The starting design is a 116-residue nanobody that has no well-defined position on its target, a DUF2190 family protein from Nocardiaceae. All structures and effects on binding described here are a prediction model's estimates, presumably reasonable but not measured.

Target sequence: MPNPTFGIGPVTHKVATAVNKFHVVKLGSTGIAPCGAADLPYGAVAQSGKPAATRSDNDLAHGLPSVLAVHTVGVLPLTKATTSAAFATGDVVYVAADGKVAKTGDTAIGIAVKASTATDTTVRTQLAGPFLPAPVTEES

Starting nanobody sequence: QLQLVESGGGLVQAGGSMRLSCAASGTLNLLGMGWHRQAPGKQRELVAKIILDYPEYDDSVKGRFTISRDNTKNTVYLQMNSLKVEDTAVYYCAASTPYRPKELYWGQGTQVTVSS

The predicted pose of the binder on its target:
């Protein structure tokens, strides 16, 4: 392992709002949801998921999982908000709308570990976790 | 509140070496740490930073300074070699969090004086 970050594996959480694979998530009291640009990120997912059905005539249908492993450390591809945005290795990867990421922003999710060209849909990102469950914007 | 404590400054002759240390205390998870310097009458400027595992250096110090980080202790080091009189400045430790990566937390600074 050339660059260990932390020995923490992913943590399983309920899905509160449907989330696509390789998207950044926030964590609320009922579970994870896609992280928007104004939200505090918690981590990212490698699989799509949706909330558990509460009641449905179609409860026999098998859908996406309602509990997902959430990565807070390590390297994960993350979906770009604008595919044509190019990243170089070492660029800060910012949270964008709907769980996607961008080359600019106000809140970082990690650092690009490989160039991502204008035709790649994702950027491989070393996550800046572990992220705290509580807001970290509390300052003096 | 995050606190940054620098150590290691002082007086050194040109051509000499010095190592600065900065320890971060507090509950915040850090995106990166680094060093800025401010010479008298000049604006504070970036010297070196390390974000996660990716170091970056100002061109004026490349090859002479080395930044490193002990992630288990949230401590950053700056090894300064081949010091020049132009390196004389107050050196400030800086840190950032992923939640506000553009807002830097600052140490009190430590004086480095390079005599000819």
């Amino acid at each position: 392992m050339p660059n260990p970050t932390f020995g923490i594996g992913p943590v399983t959480h309920k899905v509160a709002t449907a989330v696509n694979k390789f998207h950044v998530v926030k964590l609320g009291s009922t579970g994870i949801a896609p992280c928007g640009a104004a939200d505090l990120p918690y981590g990212a997912v490698a699989q799509s998921g949706k909330p558990a059905a509460t009641r449905s005539d179609n409860d026999l249908a098998h859908g996406l999982p309602s509990v997902l492993a959430v990565h807070t450390v390590g390297v994960l591809p993350l979906t770009k908000a604008t595919t044509s945005a190019a990243f170089a290795t070492g660029d800060v990867v910012y949270v964008a709308a709907d769980g996607k990421v961008a080359k600019t922003g106000d809140t970082a999710i990690g650092i690009a570990v490989k160039a991502s060209t204008a035709t790649d849909t994702t950027v491989r990102t070393q996550l800046a976790g572990p992220f705290l469950p509580a807001p970290v914007t509390e300052e003096s | 509140q995050l606190q940054l404590v620098e150590s290691g400054g002082g007086l050194v002759q040109a051509g000499g070496s010095m190592r600065l240390s900065c320890a971060a205390s507090g509950t915040l998870n850090l995106l990166g740490m680094g060093w800025h310097r401010q010479a008298p009458g000049k604006q504070r400027e970036l010297v070196a930073k390390i974000i996660l595992d990716y170091p970056e250096y100002d061109d004026s110090v490349k090859g002479r300074f080395t930044i490193s980080r002990d992630n288990t202790k949230n401590t950053v080091y700056l090894q300064m070699n081949s010091l020049k009189v132009e390196d004389t400045a107050v050196y400030y430790c800086a840190a950032s969090t992923p939640y506000r990566p553009k807002e830097l937390y600052w140490g009190q600074g430590t004086q480095v004086t390079v005599s000819s």

Residues are numbered sequentially along each chain, not by an antibody scheme. Every edit is made in the binder, and each mutant is compared with the best design so far, called the reference.

## Mutant 1: Pro101Leu

Once Pro101Leu is introduced into CDR3, the predicted interaction with the target weakens. Neither design docks reliably, so contacts cannot explain the loss. Proline restricts the backbone, and replacing it may loosen the loop. The starting design remains the reference.

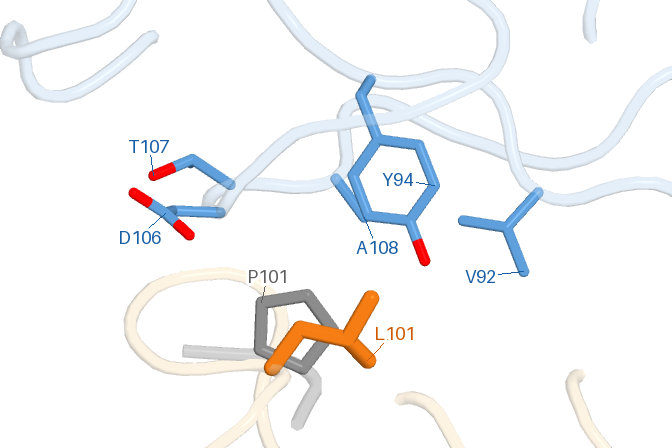
Pro101Leu, with the old side chain in gray, the new one in orange, and target residues Val92, Tyr94, Asp106, Thr107 and Ala108 in blue. These views use one predicted model apiece and draw its polar contacts as dashes; some don't hold up in repeat predictions, and the text doesn't count them.

## Mutant 2: Pro101Lys

The Pro101Lys mutant is predicted to be a weaker binder than the reference. Its placement is again uncertain. Since both a hydrophobic and a charged replacement do worse, the proline ring itself may be what matters, and Pro101 stays.

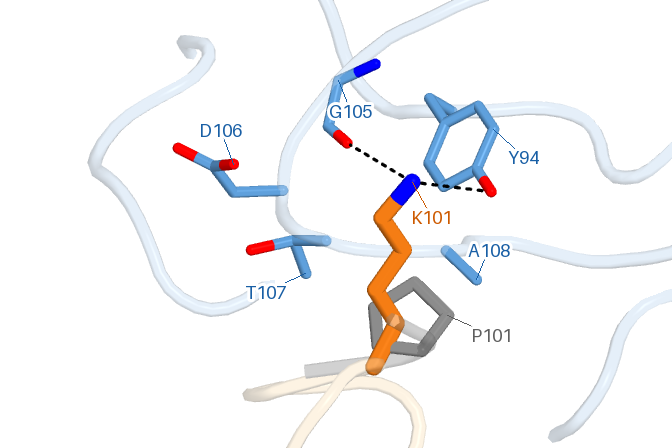
Pro101Lys beside target residues Tyr94 and Gly105 to Ala108.

## Mutant 3: Tyr54Met

In the Tyr54Met mutant, the modelled interaction is about the same as before. A flexible thioether replaces an aromatic ring in CDR2, but without a settled pose for either design, this says little about the position. The edit is not kept.

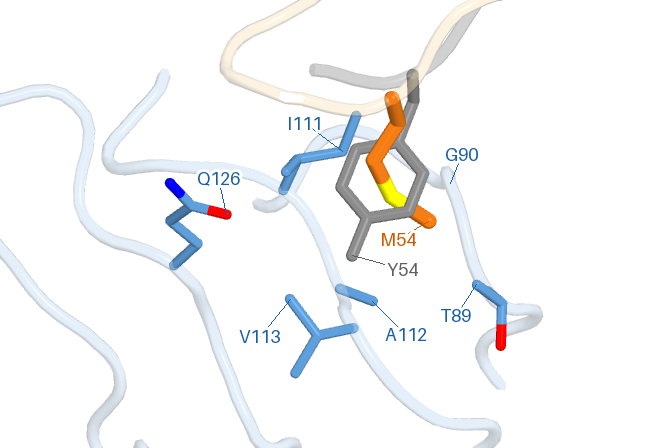
Tyr54Met with target residues Thr89, Gly90, Ile111 and Val113.

## Mutant 4: Leu31Phe

Once Leu31Phe is introduced into CDR1, the computed interaction strengthens. The binder now takes up a defined pose, with Phe31 lying against target Val92, Ala108, Gly110 and Ala128. These small, nonpolar residues plausibly leave a shallow hollow that a flat ring fills better than a branched leucine. This mutant becomes the reference.

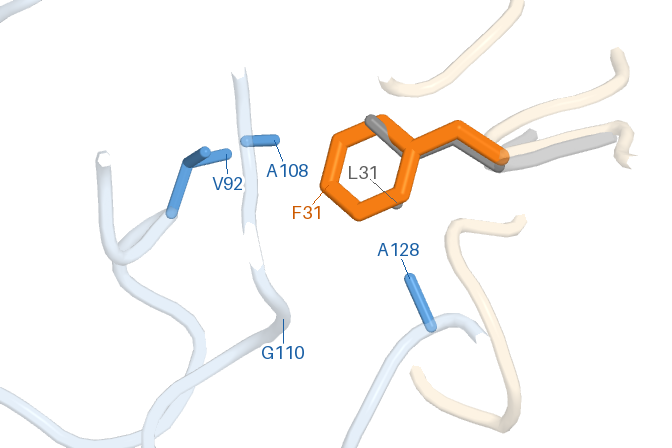
Leu31Phe among target residues Val92, Ala108, Gly110 and Ala128.

## Mutant 5: Ile51Arg

The Ile51Arg mutant, altered in CDR2, is expected to bind more strongly than the reference. Where Ile51 rests on target Ile111, Arg51 lies against target Val92. The binder's Phe31 picks up Ile111, while its Pro101 leaves target Asp106. No salt bridge is evident, so the benefit may come from rearranged packing around arginine's long side chain. The edit is carried forward.

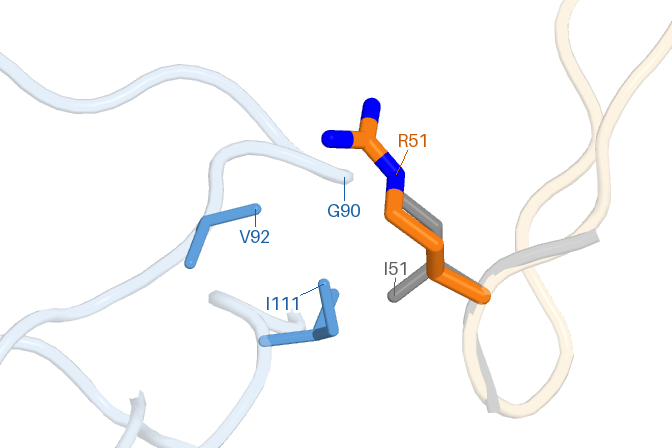
Ile51Arg with target residues Gly90, Val92 and Ile111.

## Mutant 6: Asp53Thr

In the Asp53Thr mutant, the predicted interaction is weakened. Asp53 in CDR2 forms a hydrogen bond with target Gln126, which threonine only grazes, and the binder's neighbouring Tyr54 loses target Thr89. A neutral, branched residue may suit this loop less well, though the cost cannot be assigned to either contact. Asp53 is retained.

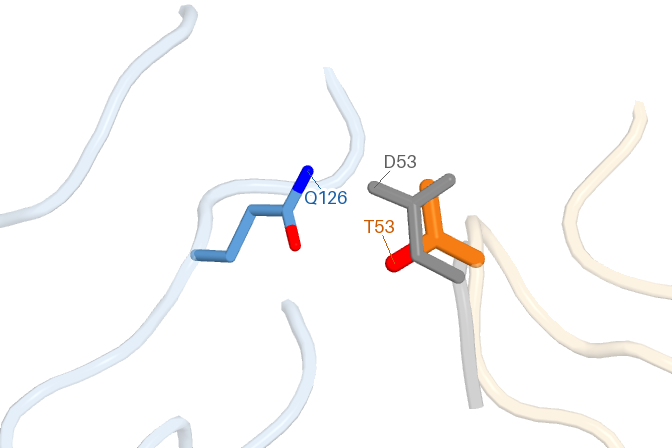
Asp53Thr beside target Gln126.

## Mutant 7: Tyr54Met

Once Tyr54Met is introduced into the reference carrying Phe31 and Arg51, the modelled interaction weakens sharply. Tyrosine spans target Thr89, Gly90, Ile111 and Val113, whereas methionine keeps only Ile111 and Val113. The broad ring appears to cover surface that a narrow chain cannot. The edit is discarded, and its earlier neutrality probably reflects a design with no settled interface to lose.

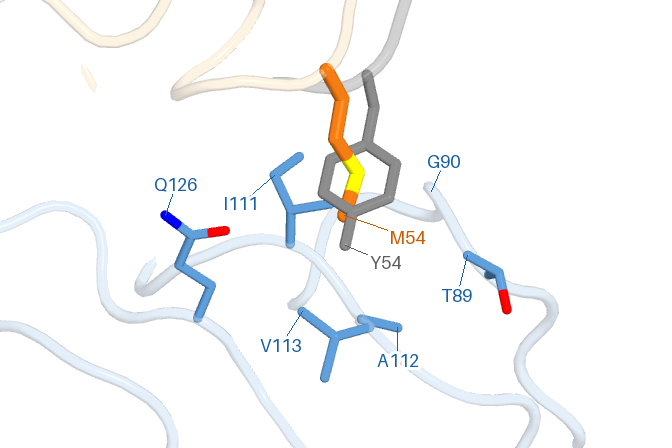
Tyr54Met near target residues Thr89, Gly90, Ile111 and Val113.

## Mutant 8: Lys102Val

The Lys102Val mutant is predicted to be a far weaker binder than the reference. Lys102 in CDR3 lies along target Tyr94 and hydrogen-bonds to the backbone of target Gly105. Valine makes no lasting contact, presumably because it lacks both the reach and the amino group. The backbone hydrogen bond from binder Tyr99 to target Thr107 also disappears. Lys102 stays.

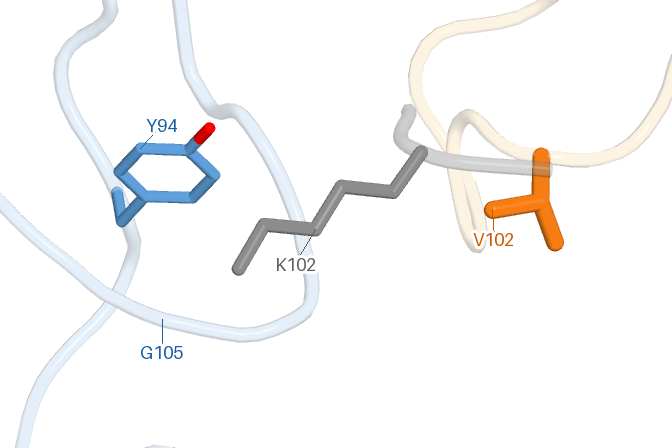
Lys102Val with target residues Tyr94 and Gly105.

## Mutant 9: Tyr54Leu

In the Tyr54Leu mutant, the computed interaction is greatly weakened. Tyrosine's contacts with target Thr89, Gly90, Ile111 and Val113 give way to a complex that can no longer be modelled with confidence. Hydrophobicity alone seems insufficient here, and the reference is unchanged.

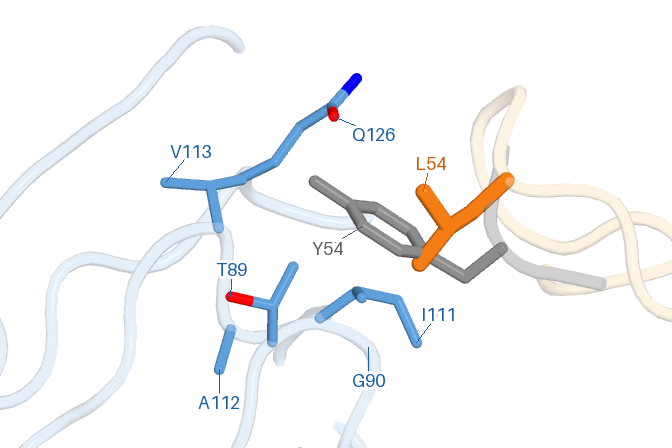
Tyr54Leu with target residues Thr89, Gly90, Ile111 and Val113.

## Mutant 10: Tyr54Gly

Once Tyr54Gly is introduced, predicted binding falls steeply. The side chain is gone altogether, and the binder again has no dependable position. Glycine may also make CDR2 more flexible, but the missing phenolic ring is the simplest explanation shared with methionine and leucine. Tyr54 is kept.

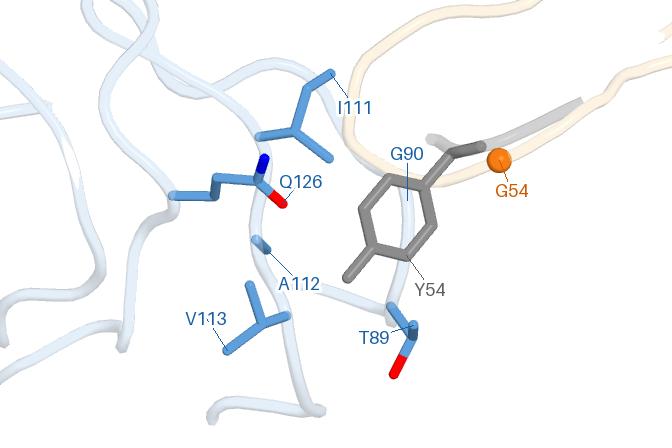
Tyr54Gly laid onto the reference pose, with target residues Thr89, Gly90, Ile111 and Val113.

## Mutant 11: Arg51Glu

The Arg51Glu mutant is expected to bind more weakly than the reference. Arginine rests against target Val92, while glutamate only brushes that residue and target Ile111. A new contact between binder Pro98 and target Ala128 does not compensate. Shorter reach may be responsible, although the charge reverses too and the effects cannot be separated. Arg51 remains.

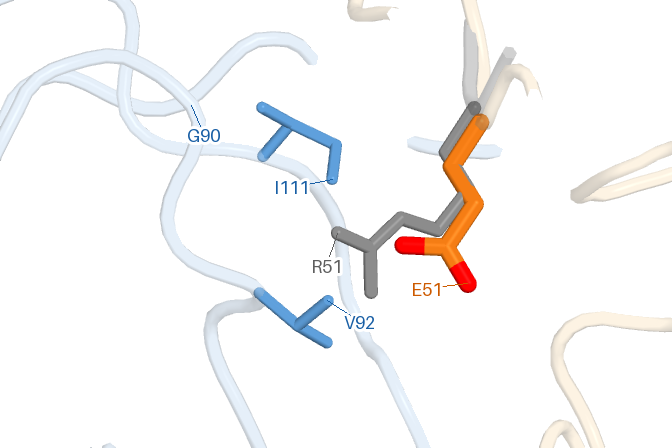
Arg51Glu beside target residues Gly90, Val92 and Ile111.

## Mutant 12: Phe31Tyr

In the Phe31Tyr mutant, the modelled interaction is severely weakened. The ring still meets target Ala108, Ile111 and Ala128 but loses Val92 and Gly110. Elsewhere, binder Tyr54 leaves target Val113, and binder Pro101 regains target Asp106. The added hydroxyl probably fits poorly in the nonpolar hollow, displacing the ring and disturbing nearby packing. Phe31 is retained.

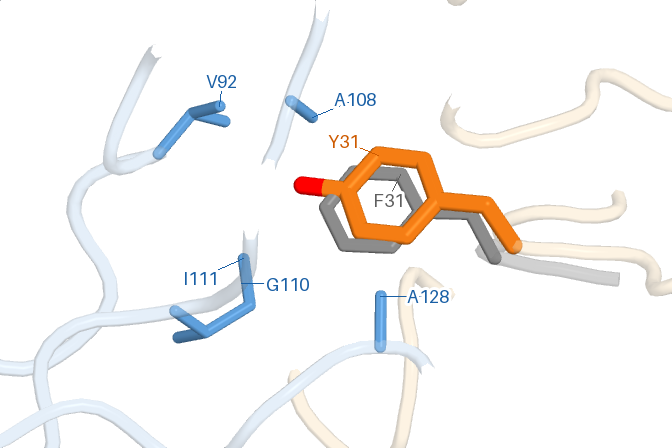
Phe31Tyr among target residues Val92, Ala108, Gly110, Ile111 and Ala128.

## Mutant 13: Gly32Ser

Once Gly32Ser is introduced into CDR1, the predicted interaction strengthens. Neither residue touches the target consistently, so direct contacts do not explain the gain. Binder Pro101 returns to target Asp106, but it also does so in the unfavourable Phe31Tyr mutant. Serine, being less flexible than glycine, may steady the backbone next to the binder's Phe31. This mutant becomes the reference.

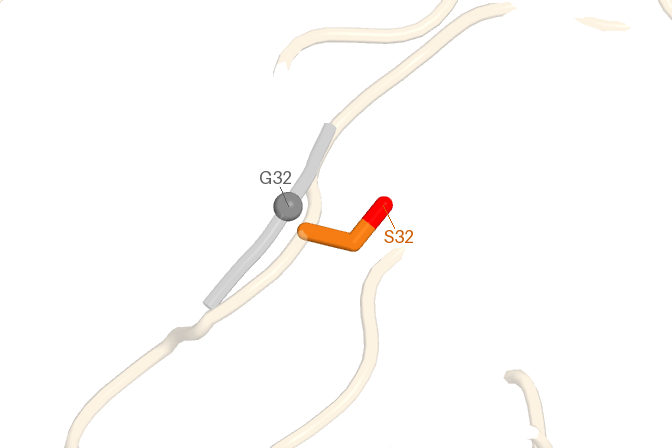
Gly32Ser, with no target residue near enough to be drawn.

## Mutant 14: Asp53Thr

The Asp53Thr mutant, now made with Ser32 present, is computed to be a weaker binder than the reference. This time threonine keeps the hydrogen bond to target Gln126, while binder Phe31 loses target Gly110. That bond alone therefore cannot account for the preference for aspartate, whose shape or charge may help to position the surrounding residues. The edit is dropped.

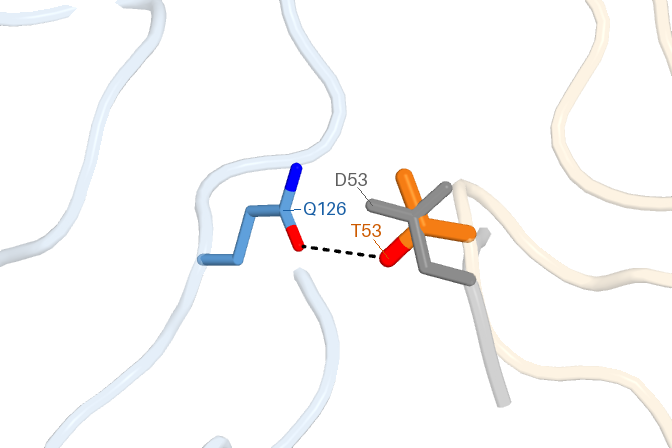
Asp53Thr with target Gln126.

## Mutant 15: Leu28Ser

In the Leu28Ser mutant, the predicted interaction is weakened. Leu28 in CDR1 makes only glancing contact with target Leu132, and serine makes none that persists. Binder Phe31 also loses target Gly110, which suggests that leucine may help to hold the loop in shape. The reference stands.

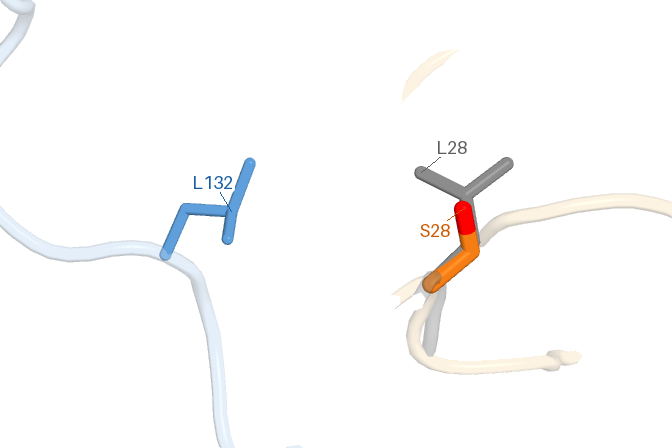
Leu28Ser beside target Leu132.

## The resulting design and what the target favours

The best design carries Leu31Phe, Gly32Ser and Ile51Arg. It is predicted to bind far better than the starting design, although its interface is modelled with only moderate confidence.

Final nanobody sequence: QLQLVESGGGLVQAGGSMRLSCAASGTLNLFSMGWHRQAPGKQRELVAKIRLDYPEYDDSVKGRFTISRDNTKNTVYLQMNSLKVEDTAVYYCAASTPYRPKELYWGQGTQVTVSS

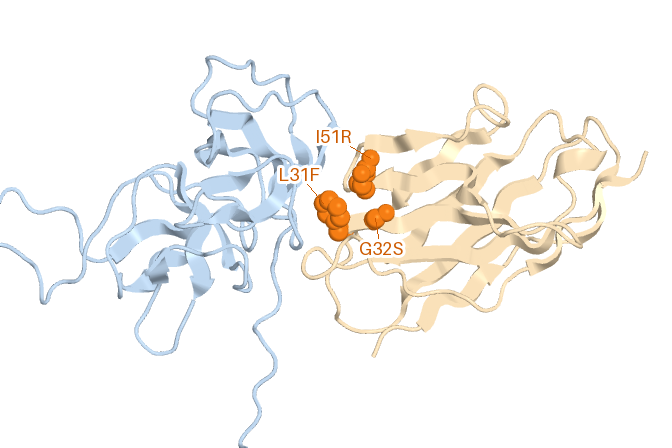
The whole final complex, with the target in pale blue, the binder in pale orange, and the side chains changed by Leu31Phe, Gly32Ser and Ile51Arg as orange spheres.

The predictions favour aromatic rings over the target's largely nonpolar strand surface. Binder position 31 is best served by phenylalanine, which covers target Val92, Ala108, Gly110, Ile111 and Ala128. Position 54 calls for tyrosine, spanning target Thr89, Gly90, Ile111 and Val113. Long side chains are preferred at binder positions 51 and 102: arginine ends up against target Val92 and Ile111, and lysine reaches target Tyr94 and the Gly105 backbone. Aspartate is the favoured partner at position 53 for target Gln126, while the binder's Leu28, Ser32 and Pro101 may contribute mainly through loop shape.

Other contacts complete the modelled interface but are untested by edits. Binder Asn29 hydrogen-bonds to the target backbone at Ala128 and Pro130, and binder Leu52 lies against target Ile111, Gln126 and Ala128. In CDR3, Pro98 pairs its backbone with that of target Ala108, and Tyr99 nestles among target Leu40, Pro41, Phe131 and Leu132.

The predictions weigh most heavily against adding a hydroxyl to the binder's ring at 31, removing the ring at 54, or exchanging the lysine at 102 for a short hydrophobic residue. They also disfavour glutamate at 51, threonine at 53, serine at 28 and, at least in the starting design, leucine or lysine at 101.